Researcher: The target is a DUF2577 domain-containing protein from Clostridium. The site spans strands and loops, with charged, polar and hydrophobic side chains close together.

The target sequence is MDYGIEFAQWLKKRNNKDRIGTTIGEVVRGGLDYRISIMDNKLYLDPSNSTLCNSLKDRVEERTIELNNTSYNAKITYSNILKKYDKVLVIENESGQHFFIVDKI

The starting binder, a nanobody, is EVQLVESGGGLVQPGGSLRLSCVGSGRLDKYNSTGWYRQAPGQEPEFLARITNKGSTLYADSVKGRFTISRDLAKSTVYLQMDYLKPEDTAVYYCNARGGRPPDDAWGQGTQVTVSS

This is the structural model for those sequences.
Amino acid sequence: MDYGIEFAQWLKKRNNKDRIGTTIGEVVRGGLDYRISIMDNKLYLDPSNSTLCNSLKDRVEERTIELNNTSYNAKITYSNILKKYDKVLVIENESGQHFFIVDKI
Amino acid sequence: EVQLVESGGGLVQPGGSLRLSCVGSGRLDKYNSTGWYRQAPGQEPEFLARITNKGSTLYADSVKGRFTISRDLAKSTVYLQMDYLKPEDTAVYYCNARGGRPPDDAWGQGTQVTVSS
Repeated sequence: MDYGIEFAQWLKKRNNKDRIGTTIGEVVRGGLDYRISIMDNKLYLDPSNSTLCNSLKDRVEERTIELNNTSYNAKITYSNILKKYDKVLVIENESGQHFFIVDKI
Repeated sequence: EVQLVESGGGLVQPGGSLRLSCVGSGRLDKYNSTGWYRQAPGQEPEFLARITNKGSTLYADSVKGRFTISRDLAKSTVYLQMDYLKPEDTAVYYCNARGGRPPDDAWGQGTQVTVSS
């Protein structure tokens, strides 16, 4: 029996016909209460049904930077990372109840 | 289609408190979440707080610790308790119910909050 066929059949059984899987989203608005459109505006994602990966979050980080053998404490501000019309990679979790917004593309 | 009605706005002195209510004419549990925004004249709308059907809450940093969002399932009502109000909190406050599929938003008409001595 062909392993690839068995694996494909197993994937079909786990993916009901309403699952989205992996898709591309478009940012409708960024910020804390973000909104992302997927499937040609058929579904919207926001903090209630999805999670931004850390690289996409507006945030402030403190880092130590070395310049000419001297260490400095620096504040790095990440702001306006998601803007309207940005494209993002979106992955649906196994249960189909939640989405991860992974990175800009 | 759900209609949202905000109430509880008004004039309050600095340091005072108000509780805003958002009542849905239909079932709010059909939506994934309900939240509050505000808009002062000449400014962009500002997100304040959101509560999901599962009870998770999200607050903007500008109001965290002073504002509390809560929900009464039996009354189809979401509340925004606002404490230690400041003049910069003066704005029209809007309730928003949000689903995941179009049409996915319902908005109220707004309630005015004015913080002035």

Modeller: All structures and binding effects here are computed rather than measured. Numbering is sequential along each chain, with no antibody scheme. Each mutant is compared with the template, the best design so far.

Researcher: What does L58V+R98V do? Binder Leu58 in CDR2 rests against target Leu32 and Pro47. Binder Arg98 in CDR3 forms salt bridges with target Asp33 and Asp46, but lies near target Arg29 and Arg35.

Modeller: The modelled interaction gets weaker, and the mutant has no reliable placement. Shorter side chains may fail to reach either patch, though the replacements cannot be judged separately.

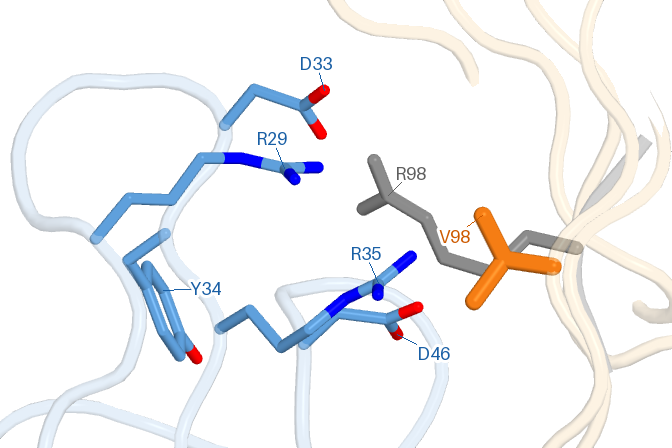
R98V is shown with the old side chain gray, the new one orange, and target residues including Asp33, Arg35 and Asp46 blue. Dashes in these pictures mark polar contacts in a single prediction; a bond that most other predictions lack is treated as absent in the text.

Researcher: And S33W? Binder Ser33 in CDR1 only grazes target Asp46.

Modeller: It is predicted to be damaging. No convincing binding arrangement emerges, perhaps because tryptophan is too bulky here.

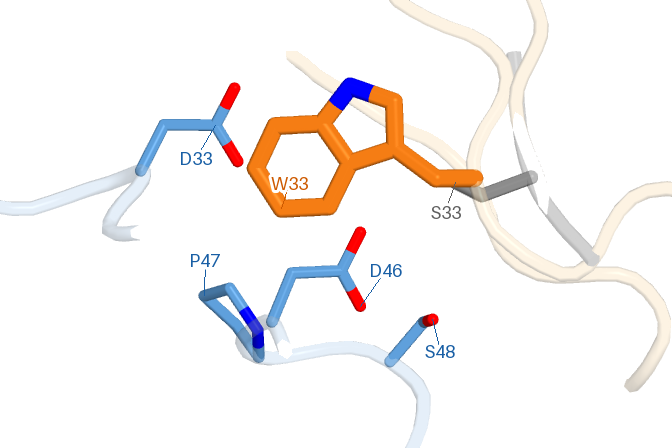
S33W is overlaid on the template's pose beside target Asp33, Asp46, Pro47 and Ser48.

Researcher: What about P102E? Binder Pro102 in CDR3 lies against target Asn41, Lys42 and Tyr44.

Modeller: This is a far better predicted binder and becomes the template. Binder Glu102 makes a backbone hydrogen bond to target Arg35. Binder Pro103 now meets target Tyr44, while binder Asp104 loses both of those target residues. Removing proline may let the loop resettle, and negative charge may suit this basic patch.

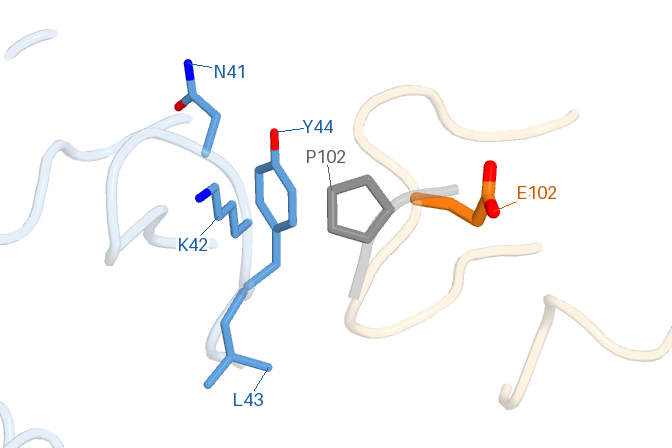
P102E is shown with target Asn41, Lys42, Leu43 and Tyr44.

Researcher: How does L58D+D105G fare? Binder Leu58 touches target Leu32 and Pro47, and binder Asp105 in CDR3 pairs with target Arg35.

Modeller: It is computed to be highly unfavorable, with no dependable pose. Putting charge against a hydrophobic patch could be responsible, as could removing a salt bridge.

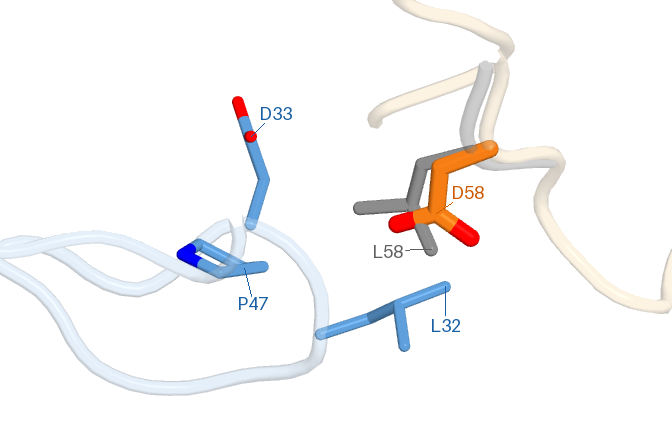
L58D is overlaid on the template's pose beside target Leu32, Asp33 and Pro47.

Researcher: And P103Q, where binder Pro103 leans on target Tyr44?

Modeller: The modelled interaction gets much weaker, and the binder's position becomes uncertain. Proline may hold the loop in a useful shape that glutamine cannot maintain.

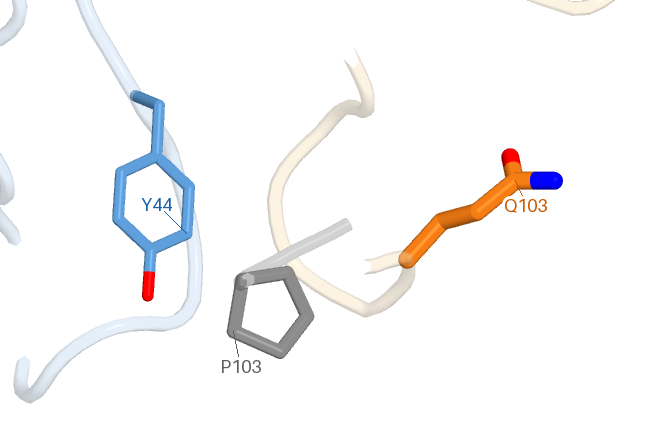
P103Q is overlaid on the template's pose beside target Tyr44.

Researcher: What follows from E102Y? Binder Glu102 bonds to target Arg35 through its backbone.

Modeller: It is predicted to weaken binding greatly, leaving no trustworthy placement. Tyrosine has the same backbone, so that contact does not explain the result; lost charge or added bulk might.

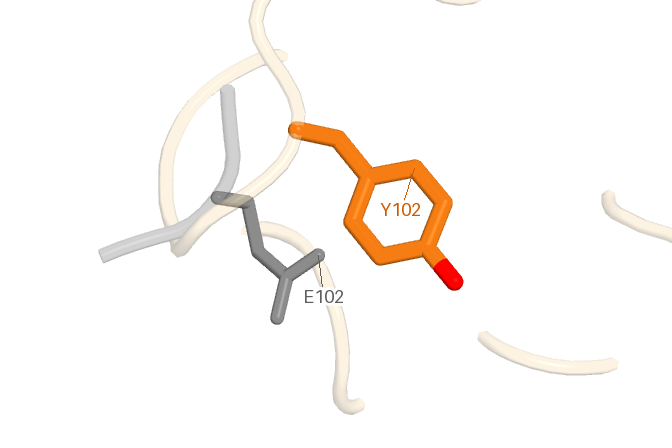
E102Y is shown with no target residue near enough to draw.

Researcher: What about R50P+R98S? Binder Arg50 in CDR2 forms a salt bridge with target Asp33, and binder Arg98 pairs with target Asp33 and Asp46.

Modeller: That mutant is a far poorer predicted binder and cannot be placed with confidence. Both positive partners of target Asp33 are gone, and proline may distort the backbone, but the blame cannot be divided.

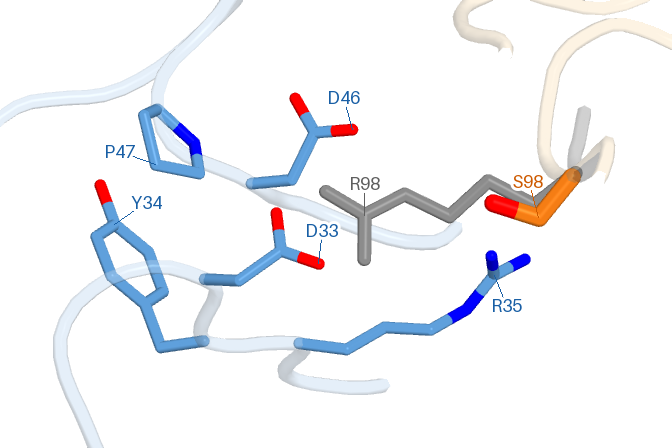
R98S is overlaid on the template's pose near target Asp33, Arg35 and Asp46.

Researcher: And T52Y? Binder Thr52 in CDR2 just brushes target Ser48.

Modeller: It is predicted to be advantageous and is carried forward. Binder Tyr52 packs against target Ser48, probably because its ring reaches farther. Binder Arg98 gains a hydrogen bond to the backbone of target Asp33 but leaves target Asp46, and binder Asp105 loses its bridge to target Arg35.

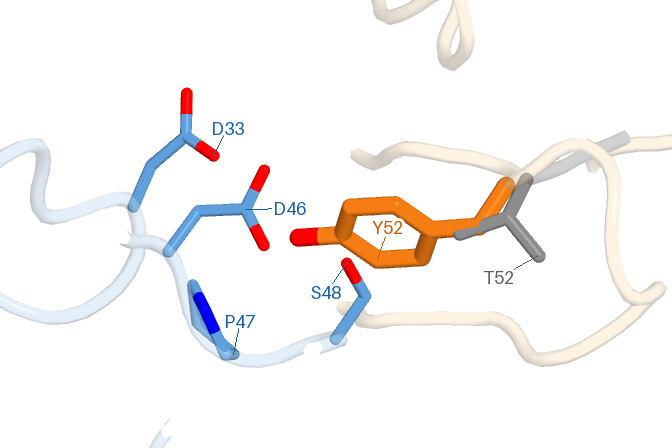
T52Y is shown with target Asp33, Asp46, Pro47 and Ser48.

Researcher: What does R98Y+D105E do? Binder Arg98 pairs with target Asp33 while close to target Arg29 and Arg35. Binder Asp105 now pairs with target Arg29.

Modeller: The modelled interaction gets stronger, and both replacements enter the template. Binder Tyr98 lies against target Arg35 and Asp46, hydrogen bonding to the latter, while binder Glu105 bridges both target arginines. Binder Tyr52 also reaches target Asp46, and the backbone of binder Pro103 bonds to target Arg35. Less repulsion and a longer acidic side chain could both contribute.

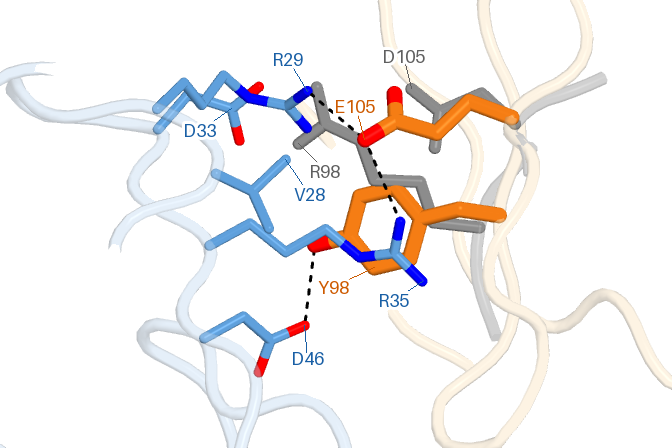
R98Y+D105E is shown with target Val28, Arg29, Asp33, Arg35 and Asp46.

Researcher: And E105I, at the binder glutamate that bridges target Arg29 and Arg35?

Modeller: It is predicted to be very damaging. Isoleucine makes no lasting contact, and binder Tyr98 loses target Asp46. The salt bridges probably help seat the surrounding loop.

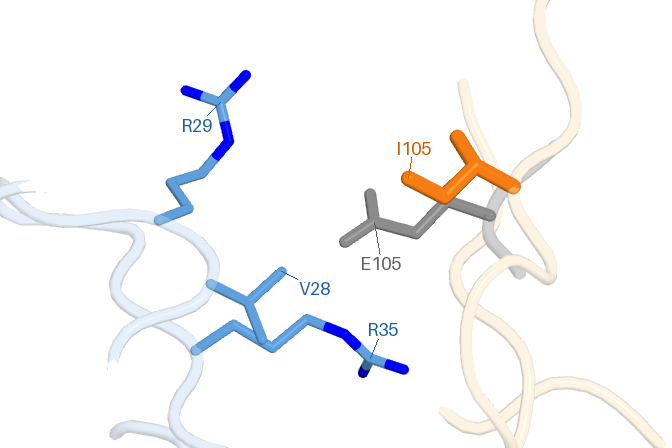
E105I is shown with target Val28, Arg29 and Arg35.

Researcher: How about Y98S? Binder Tyr98 contacts target Arg35 and Asp46.

Modeller: It is predicted to be tolerated, with essentially no change, so the template keeps tyrosine. Serine only skims target Arg29 and Arg35, and the recently gained contacts of binder Tyr52 and Pro103 disappear. The ring and its hydrogen bond therefore seem dispensable.

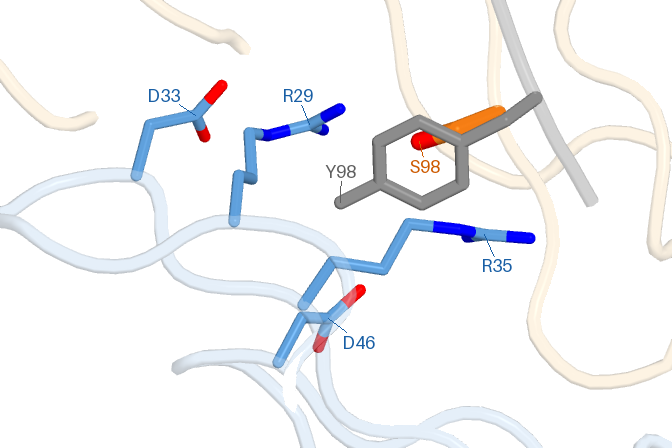
Y98S is shown with target Arg29, Asp33, Arg35 and Asp46.

Researcher: What does Y52E do? Binder Tyr52 rests on target Asp46 and Ser48.

Modeller: The replacement is computed to be strongly unfavorable. Glutamate still touches target Ser48 but brings negative charge close to target Asp46, making repulsion a likely cause. Binder Pro103 also loses its bond to target Arg35.

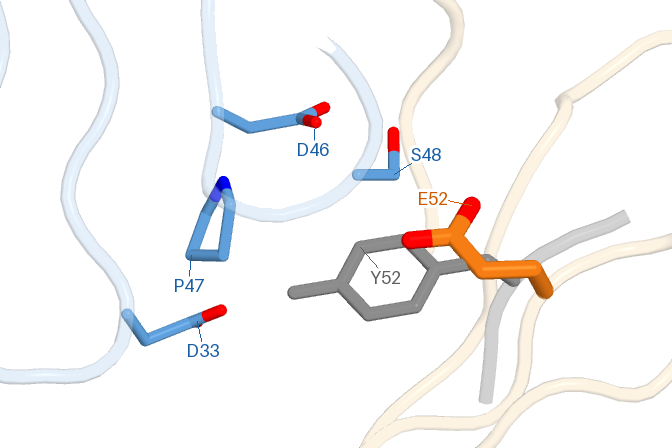
Y52E is shown with target Asp33, Asp46, Pro47 and Ser48.

Researcher: And E105R? Binder Glu105 is paired with target Arg29 and Arg35.

Modeller: This is a much poorer predicted binder. Arginine finds no stable partner, binder Tyr98 shifts from target Asp46 toward target Arg29, and binder Gly100 loses its backbone bond with target Tyr44. Together with the isoleucine result, this suggests the position needs negative charge.

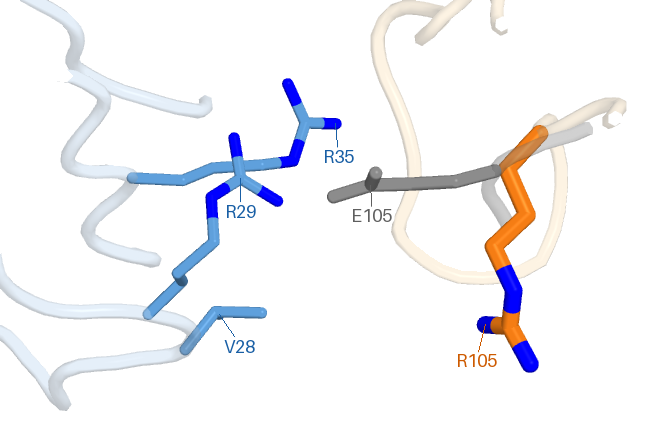
E105R is shown with target Val28, Arg29 and Arg35.

Researcher: What about Y52T+Y98R? Binder Tyr52 touches target Asp46 and Ser48, and binder Tyr98 touches target Arg35 and Asp46.

Modeller: Restoring these starting residues is predicted to weaken binding sharply. Threonine has no persistent contact. Arginine bridges target Asp33 and Asp46 but again sits near target Arg29 and Arg35. Lost packing, repulsion or both may outweigh those salt bridges.

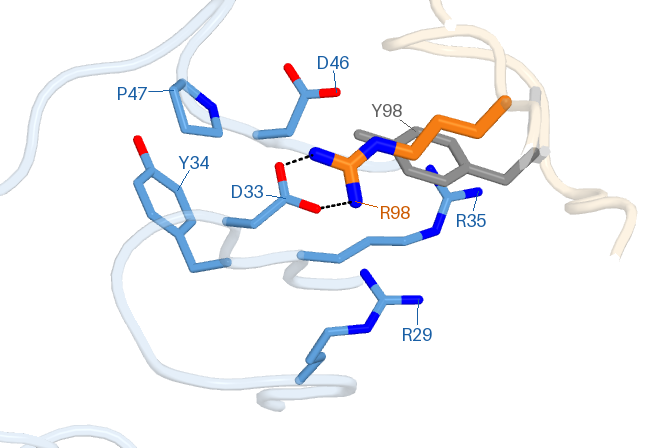
Y98R is shown with target residues including Arg29, Asp33, Arg35 and Asp46.

Researcher: And Y98G, at that same binder tyrosine against target Arg35 and Asp46?

Modeller: The modelled interaction gets weaker. Glycine scarcely reaches target Arg35, and binder Gly99 loses its backbone bond to that residue, although binder Asn32 gains a hydrogen bond to target Ser48. Since serine is tolerated, extra flexibility is a likelier cause than the missing ring.

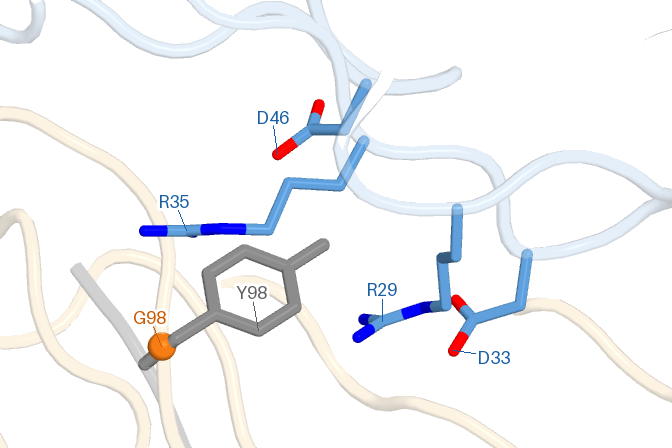
Y98G is shown with target Arg29, Asp33, Arg35 and Asp46.

Researcher: How does R50Y fare? Binder Arg50 pairs with target Asp33 and now lies near target Arg29.

Modeller: It is predicted to be severely damaging, and no credible pose remains. The salt bridge probably matters more than the nearby like charge, though the ring may also fit poorly.

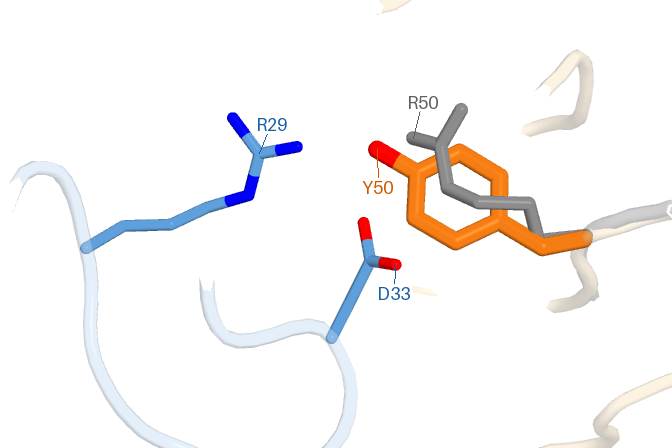
R50Y is overlaid on the template's pose beside target Arg29 and Asp33.

Researcher: What about P103F? The backbone of binder Pro103 bonds to target Arg35.

Modeller: It is computed to be unfavorable. Phenylalanine keeps that bond and adds packing against target Asn41 and Tyr44. However, binder Gly100 loses its backbone bond with target Tyr44, and binder Glu105 no longer packs against target Arg35. As with glutamine, losing proline may alter the loop's shape.

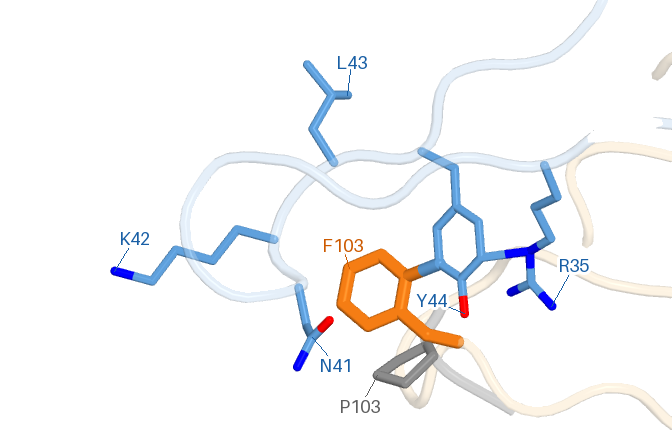
P103F is shown with target residues including Arg35, Asn41 and Tyr44.

Researcher: And R101G? Binder Arg101 in CDR3 lies against target Leu43.

Modeller: The mutant is a poorer predicted binder. Glycine keeps no steady hold, and binder Gly99, Gly100 and Glu102 lose their backbone bonds to the target, although binder Asp104 regains its bridge to target Arg35. The loop probably becomes too loose.

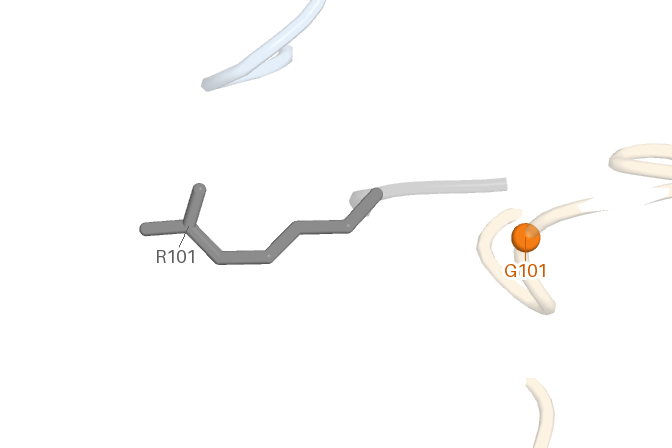
R101G is shown with the template overlaid on the mutant's pose and no target residue near enough to draw.

Researcher: What does G100S do? Binder Gly100 in CDR3 bonds backbone to backbone with target Tyr44.

Modeller: Predicted binding is about the same, and the template keeps glycine. Serine preserves the bond, suggesting there is room for a small side chain.

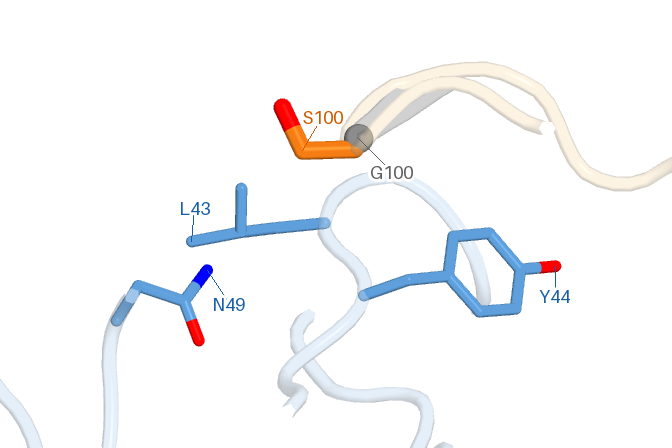
G100S is shown with target Leu43, Tyr44 and Asn49.

Researcher: Which design comes out best overall?

Modeller: The one carrying T52Y+R98Y+P102E+D105E. It is a far better predicted binder than the start, with moderate confidence in its modelled interface.

Its sequence is EVQLVESGGGLVQPGGSLRLSCVGSGRLDKYNSTGWYRQAPGQEPEFLARIYNKGSTLYADSVKGRFTISRDLAKSTVYLQMDYLKPEDTAVYYCNAYGGREPDEAWGQGTQVTVSS

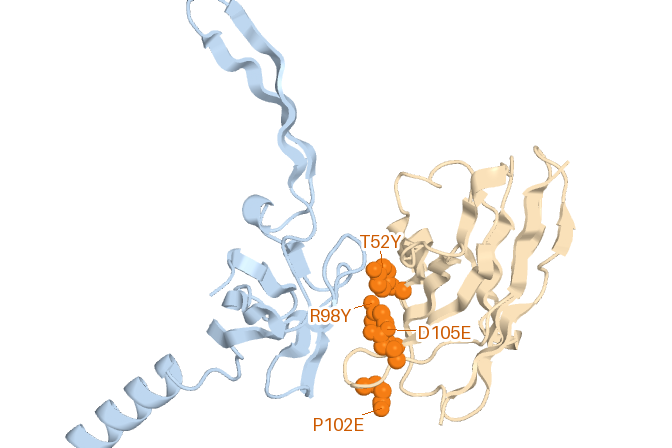
The final complex shows the target pale blue, the binder pale orange, and the side chains changed by T52Y+R98Y+P102E+D105E as orange spheres.

Researcher: What does this target want from a binder?

Modeller: The predictions favor locally matched charges: binder Glu105 against target Arg29 and Arg35, and binder Arg50 against target Asp33. They also favor tyrosine at binder position 52, over target Asp46 and Ser48. Binder Leu58 and framework Phe47 cover target Leu32, and binder Tyr37 hydrogen bonds to target Asp33, though no mutant isolates their contributions.

In CDR3, the predictions favor a loop whose backbone bonds to target Arg35 and Tyr44, with binder Arg101, Glu102 and Pro103 retained. Binder position 98 accepts tyrosine or serine, and position 100 glycine or serine. They disfavor an acid at 52, isoleucine or arginine at 105, tyrosine at 50 or 102, glycine at 98 or 101, and glutamine or phenylalanine at 103, even where the new side chain adds contacts.